How does a small helical protein cover a patch that is part oily and part charged? That is the problem posed by this site on a Schlafen AlbA-2 domain-containing protein from a candidate division WOR-3 bacterium, where hydrophobic side chains sit beside acids, bases and exposed backbone.

Target sequence: MREEQDIEFKKEWRNEHLKTIVSFANTEGGVMYIGIDDNGRAVTLSNIKKLLEDIPNTIRNKLQITPSVKIEEKDDREVIKITVNSSDFPVFLDGKINIRSGSTTQELKGSELTNFLLEKTGET

Starting binder, a 68-residue minibinder: QFFFSFEEFSKEFRRAVRRKRRGNPPGNEKKVAQAEHFFRNLLKLLKSFDSELLGEIFRRLLRRLSRQ

Computed backbone of the complex, before any changes:
């Protein structure tokens, strides 16, 4: 399994990953796995039960979206799969809009932000 | 298209949200909450950066919300 526009691997959950969650919501959706290292191998997550509470609560509180957060098994270890659907209206994080570009997350500024919002009006 | 002051945009936003909340399925409440988050942030941009283009975008997106 490898990182793509709609798939992201993280060794551990950090609140900085909210930018990637937002970028999935603002483009075509995506999946973030917590507990997978840069080589695609599962690592041991501490305190999974707390993470299953904290991750969705943080995402709802900060972004007002409801992700699917589930445990999956990989390499005889438990990993967390966060599934984010594309949002009908753009999602802000701290007054900013992030999008997916390739396998990276980018903040929209200036005319790029305005053009993105104009495209979301959806009127022909 | 009409040019609105910040207060007029805020009023139209609150009316549109109130109308949507009268719809009764639970999924509708989640979509309204998500839209509220977006429009609240867009209003902050409009207040800080009073732009005719942003105002037009706001009105078009609010119209989209009302028609869903």
């Amino acid at each position: 399994m490898r990182e793509e526009q709609d798939i992201e691997f993280k060794k551990e959950w950090r609140n900085e990953h909210l930018k990637t969650i937002v970028s999935f919501a603002n483009t075509e959706g995506g999946v973030m796995y917590i507990g997978i290292d840069d080589n695609g191998r599962a690592v041991t997550l501490s305190n999974i039960k707390k993470l299953l509470e904290d991750i969705p609560n943080t995402i709802r509180n900060k972004l007002q979206i409801t992700p699917s957060v589930k445990i999956e098994e990989k390499d005889d270890r438990e990993v967390i799969k966060i599934t984010v659907n594309s949002s009908d209206f753009p999602v802000f994080l701290d007054g900013k809009i992030n999008i997916r570009s390739g396998s990276t997350t980018q903040e929209l500024k200036g005319s790029e932000l305005t053009n993105f919002l104009l495209e979301k009006t959806g009127e022909t | 298209q009409f040019f609105f002051s910040f207060e007029e945009f805020s009023k139209e936003f609150r009316r549109a949200v109130r109308r949507k909340r009268r719809g009764n399925p639970p999924g509708n409440e989640k979509k309204v909450a998500q839209a509220e988050h977006f429009f609240r942030n867009l209003l902050k941009l409009l207040k800080s950066f009073d732009s005719e283009l942003l105002g037009e975008i706001f009105r078009r997106l609010l119209r989209r919300l009302s028609r869903q």

Every structure here is computed, and every gain, loss or tie is an estimate with no measurement behind it. The binder's second and third helices face the target's loop residues D88, F89, P90 and F92 and its helical stretch from T114 to T121. Each step alters the working design, the best so far, which at first is the starting binder. Swaps and position numbers always refer to the binder.

Q: What follows from F to V at position 38, L to Q at 53, L to Y at 61 and L to I at 65?

A: The variant comes out far behind in the prediction. On the second helix, valine still reaches the target's F89 and P90 but misses F92 and L117. On the third, tyrosine adds a hydrogen bond to the target's L117 backbone, glutamine stays against T114, and isoleucine lets go of F89. Thinner hydrophobic coverage may be the cost, though no single swap can be blamed.

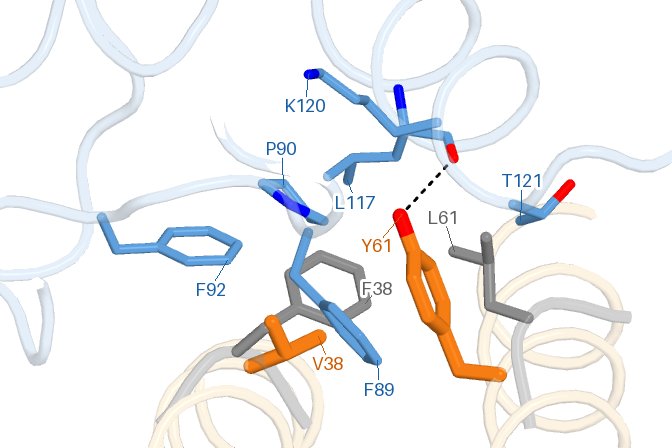
L to Y at 61 and F to V at 38 near target F89, P90, F92 and L117, with old side chains gray, new ones orange and the target blue. In every panel, a dashed line is a polar contact in that particular model; the description keeps to bonds found in a majority of the models.

Q: How about I to G at position 57 and R to Q at 60?

A: These are expected to hurt badly, and the model finds no reliable placement. The isoleucine lay against the target's L117 and L118, and the arginine against T121 and E123. Glycine offers no side chain and tends to loosen helices, a plausible cause.

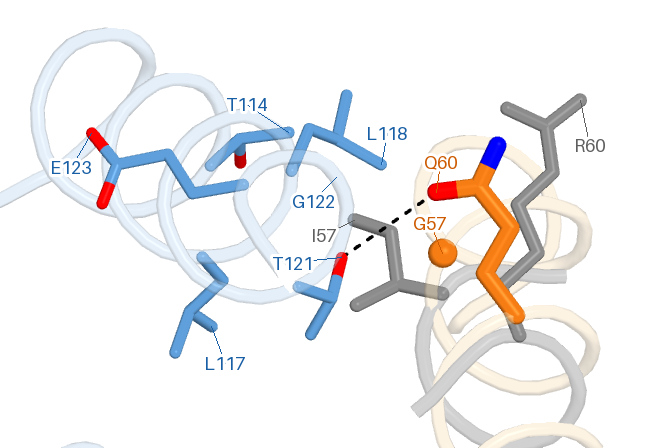
I to G at 57 and R to Q at 60 near target L117, L118, T121 and E123.

Q: What of H to D at position 37, F to E at 38, L to V at 45 and R to Y at 64?

A: Binding is far less likely, by the model, and the docking becomes uncertain. The first three positions all touched the target's F92, while the arginine paired with D88. An acid at 38 probably suits its oily surroundings poorly.

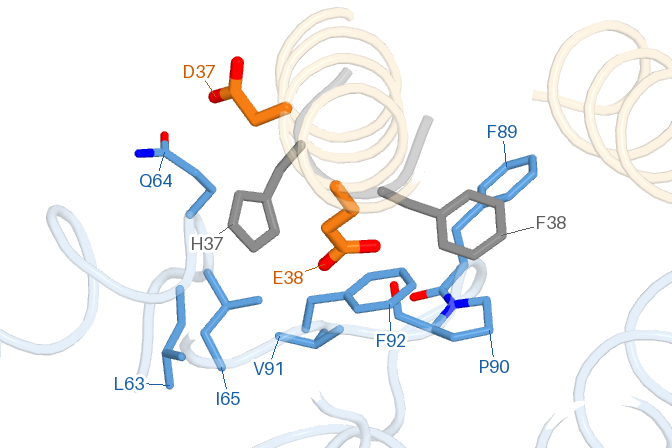
F to E at 38 and H to D at 37, laid onto the earlier pose, near target Q64, F89 and F92.

Q: And F to V at position 38, L to A at 42, I to T at 57 and L to F at 65?

A: The prediction puts this far behind, with no trustworthy arrangement. Three swaps shrink side chains facing the target's L117, though position 42 only grazed it, and the fourth adds bulk beside F89. Together they may hollow out the interface.

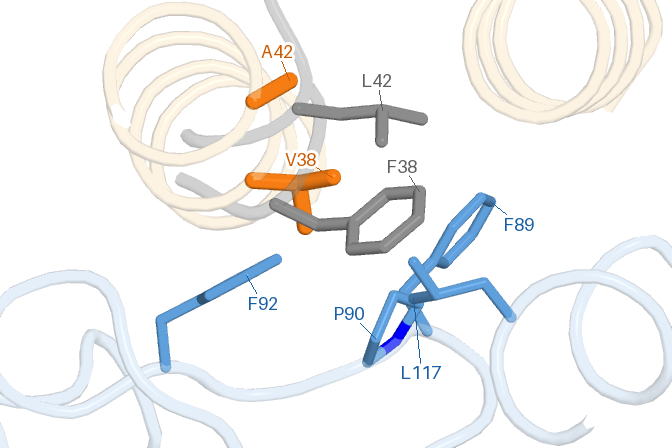
F to V at 38 and L to A at 42 near target F89, F92 and L117.

Q: What happens with I to V at position 57 and R to K at 64?

A: The pair is expected to hurt a great deal. Valine keeps the target's L117 and L118. Lysine keeps a hydrogen bond to the target's K120 backbone but gives up D88 and F89, and binder Q68 also loses D88. A weaker hold on that loop may explain the drop.

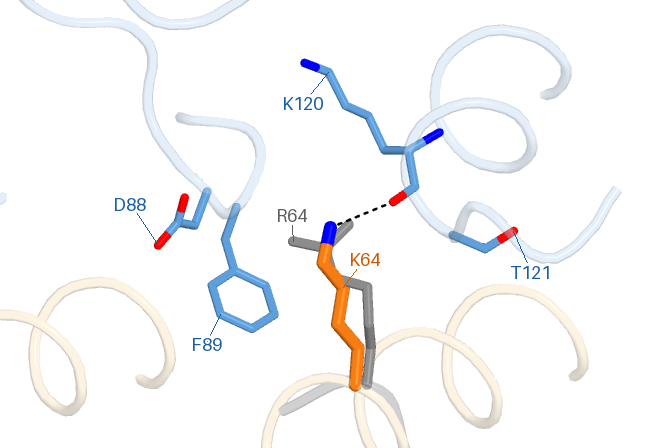
R to K at 64 near target D88, F89 and K120.

Q: What about F to T at position 38, F to H at 39, L to R at 53 and R to K at 64?

A: This comes out behind in the prediction. Threonine retains only the target's P90, histidine leaves F89, and lysine lacks the salt bridge to D88. New hydrogen bonds to the target's P90 backbone and N115 apparently do not make up for these losses.

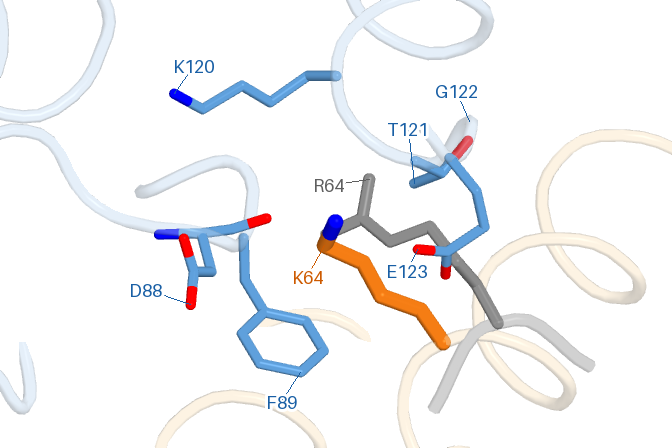
R to K at 64 near target D88, F89 and T121.

Q: How do R to K at position 64 and Q to R at 68 fare?

A: By the model, the variant is less likely to bind. Lysine preserves the hydrogen bonds to the target's D88 and K120 backbone, but not the salt bridge. Arginine at the binder's tip drops glutamine's bond to D88, so that acid seems less well served.

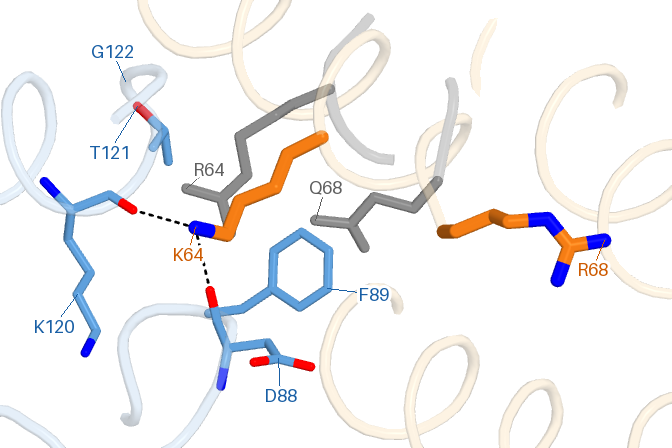
R to K at 64 and Q to R at 68 near target D88, F89 and K120.

Q: What do H to D at position 37 and N to T at 41 do?

A: The prediction is about level, and the working design stays. Aspartate still touches the target's Q64 but loses the bond to F92's backbone, while threonine remains against F92. The binder shifts, and its Q34 gains a bond to the target's D88 backbone, perhaps compensating.

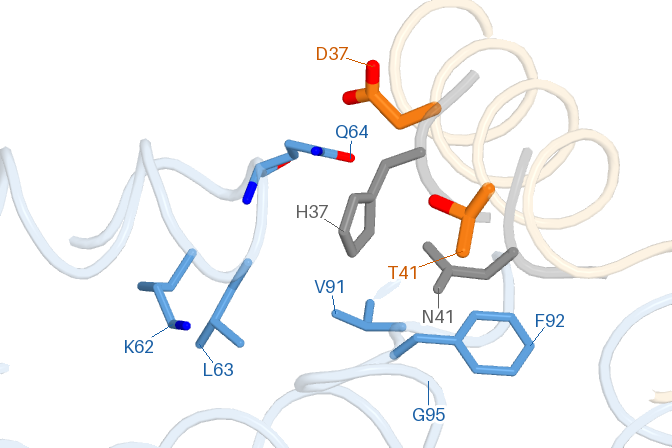
H to D at 37 and N to T at 41 near target Q64 and F92.

Q: And Q to H at position 34, F to W at 38, F to L at 39 and R to E at 64?

A: A large setback is expected, with no dependable docking. Position 34 touched the target's I65, and the other three touched F89. Tryptophan may crowd that spot, and glutamate puts a negative charge where arginine paired with the target's acidic D88.

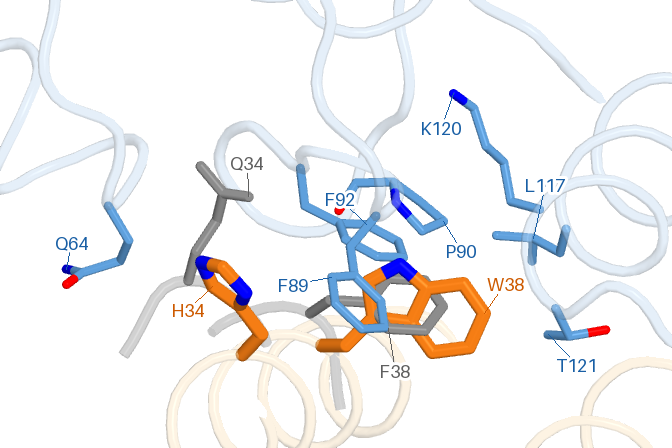
F to W at 38 and Q to H at 34 near target Q64, F89 and F92.

Q: What comes of R to S at position 60 and R to A at 63?

A: These are expected to make little difference, and neither is kept. Both third-helix positions lose the target's E123, including a salt bridge from 63, while serine still meets T121. That charge pair looks dispensable.

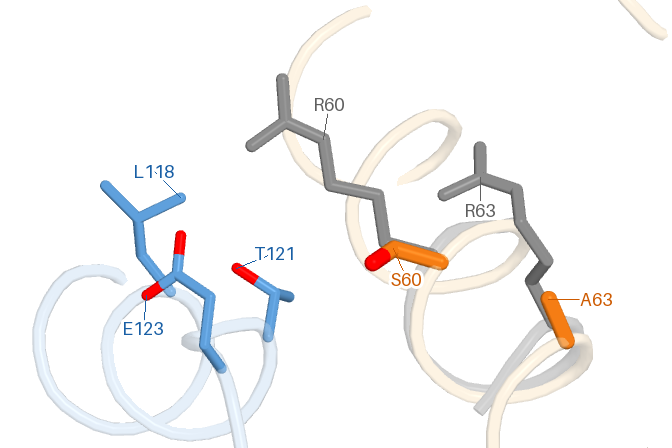
R to S at 60 and R to A at 63 near target T121 and E123.

Q: What about P to R at position 26, H to F at 37, F to I at 39 and I to V at 57?

A: The variant falls far behind in the prediction and has no convincing pose. The proline made no lasting contact. Phenylalanine cannot repeat histidine's side-chain hydrogen bonding near the target's F92, and smaller residues now face F89 and L117, but the cause stays unclear.

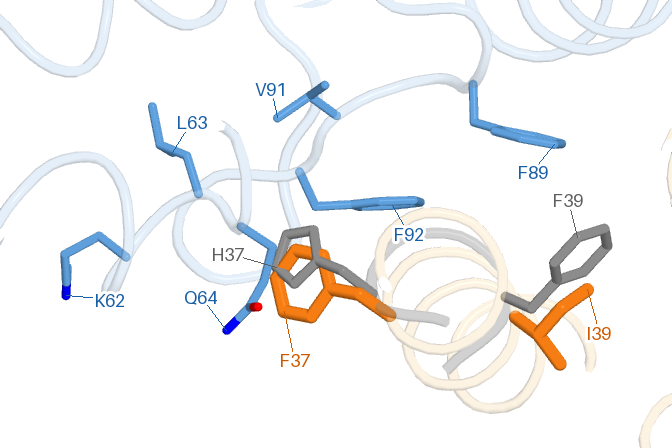
H to F at 37 and F to I at 39 near target Q64, F89 and F92.

Q: How about A to L at position 35, L to Y at 54, L to P at 61 and R to I at 64?

A: The model makes binding much less likely and cannot place the binder with confidence. Proline probably disrupts the third helix where it met the target's F89, K120 and T121. Isoleucine cannot pair with the target's D88, and the other swaps add bulk near F89 and L117.

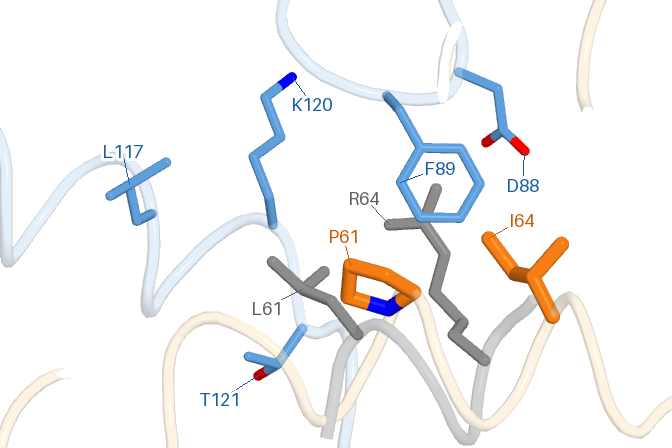
L to P at 61 and R to I at 64, laid onto the earlier pose, near target D88, F89 and K120.

Q: What follows from H to S at position 37, F to V at 38, F to E at 49 and I to V at 57?

A: The set is expected to hurt. Serine bonds to the target's Q64, but both it and valine 38 leave F92, which may matter. Valine 57 holds its contacts, and loop position 49 stays off the target.

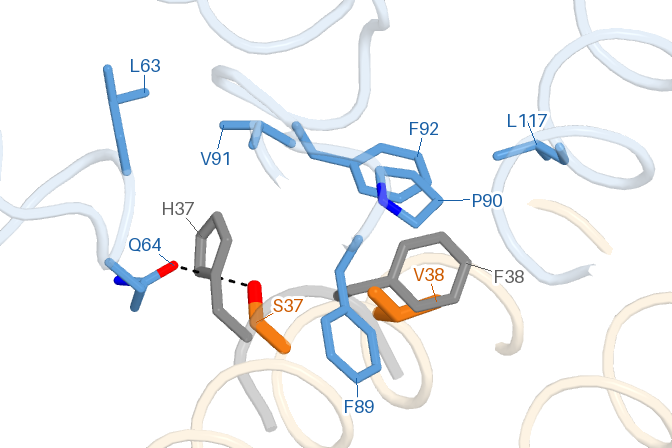
F to V at 38 and H to S at 37 near target Q64, F89 and F92.

Q: And Q to S at position 1 and R to L at 60?

A: This comes out ahead in the prediction and becomes the working design. Position 1 has no lasting contact either way. Leucine rests on the target's T121 and E123 as arginine did, so the contacts explain little, though a helix-friendly hydrophobe may sit more comfortably there.

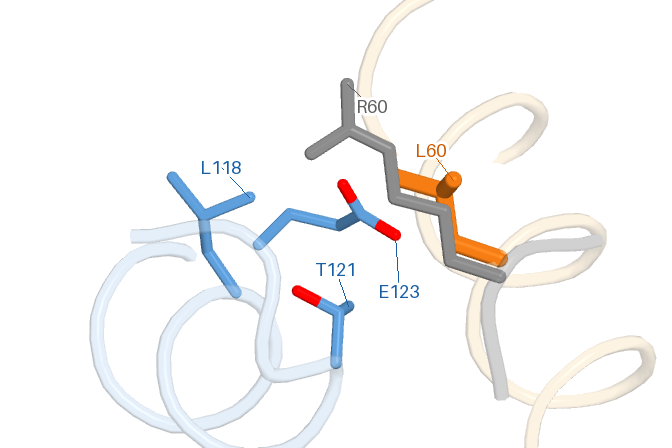
R to L at 60 near target L118, T121 and E123.

Q: What happens with V to I at position 32, F to L at 49, D to P at 50 and R to K at 64?

A: The variant is more likely to bind, by the model, and all four swaps carry forward. Leucine 49 reaches from its loop to the target's T114, while positions 32 and 50 stay clear. Lysine keeps both backbone bonds without the salt bridge, and binder H37 adds the target's L63 and V91. Lysine also appeared in losing variants, so its effect seems to depend on context.

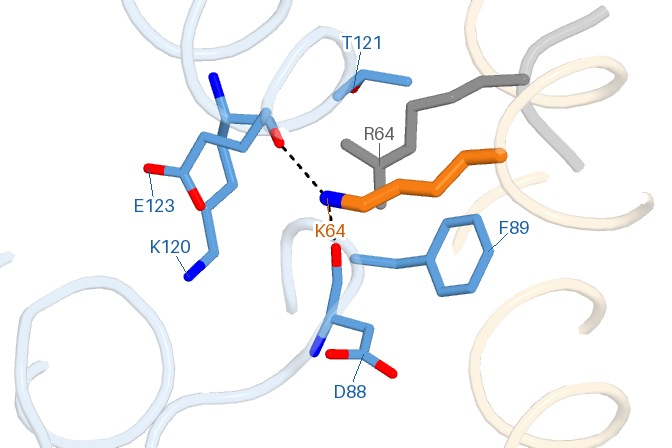
R to K at 64 near target D88, F89 and K120.

Q: What of K to I at position 31, F to V at 38, L to K at 53 and R to S at 67?

A: These are expected to help, and they join the working design. Isoleucine gives the target's F89 an oilier neighbour. Valine keeps only F89 and P90 on the target, lysine keeps T114 but loses L118, and serine lets go of E123 and T124. Meanwhile binder Q34, L45 and L60 gain the target's F89, L113 and L118, respectively. This repacking may be why valine at 38 is tolerated here.

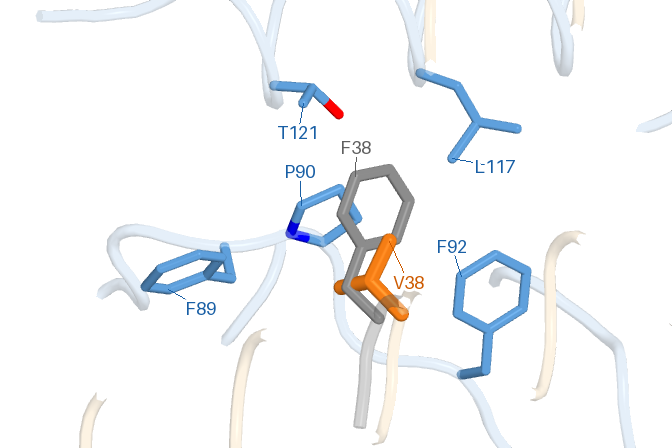
F to V at 38 near target F89, P90, F92 and L117.

That design is the best overall, far ahead of the start in the prediction and with a confidently modelled interface.

Final binder: SFFFSFEEFSKEFRRAVRRKRRGNPPGNEKIIAQAEHVFRNLLKLLKSLPSEKLGEIFRLLLRKLSSQ

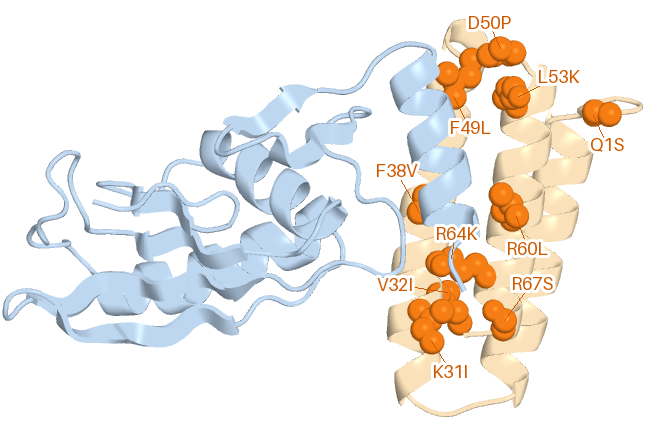
The final complex, with the target pale blue, the binder pale orange and side chains that differ from the start as orange spheres.

So what does this target want? The predictions favor a largely hydrophobic cradle for its F89, built from binder I31, Q34, A35, V38 and L61, with binder H37, N41 and L45 covering its F92. Position 38 can take phenylalanine or, in the right company, valine. The target's L117, L118 and T121 suit aliphatic partners, here binder I57 and L60, and every variant that shrank position 57 fell behind. Position 64 favors a long basic side chain that can bond to the backbone around the target's D88, while a salt bridge to E123 appears optional.

The predictions argue against glycine or proline within the third helix, polar residues at 38, and acidic or hydrophobic replacements at 64. Because the swaps always came in groups, each of these preferences is an inference.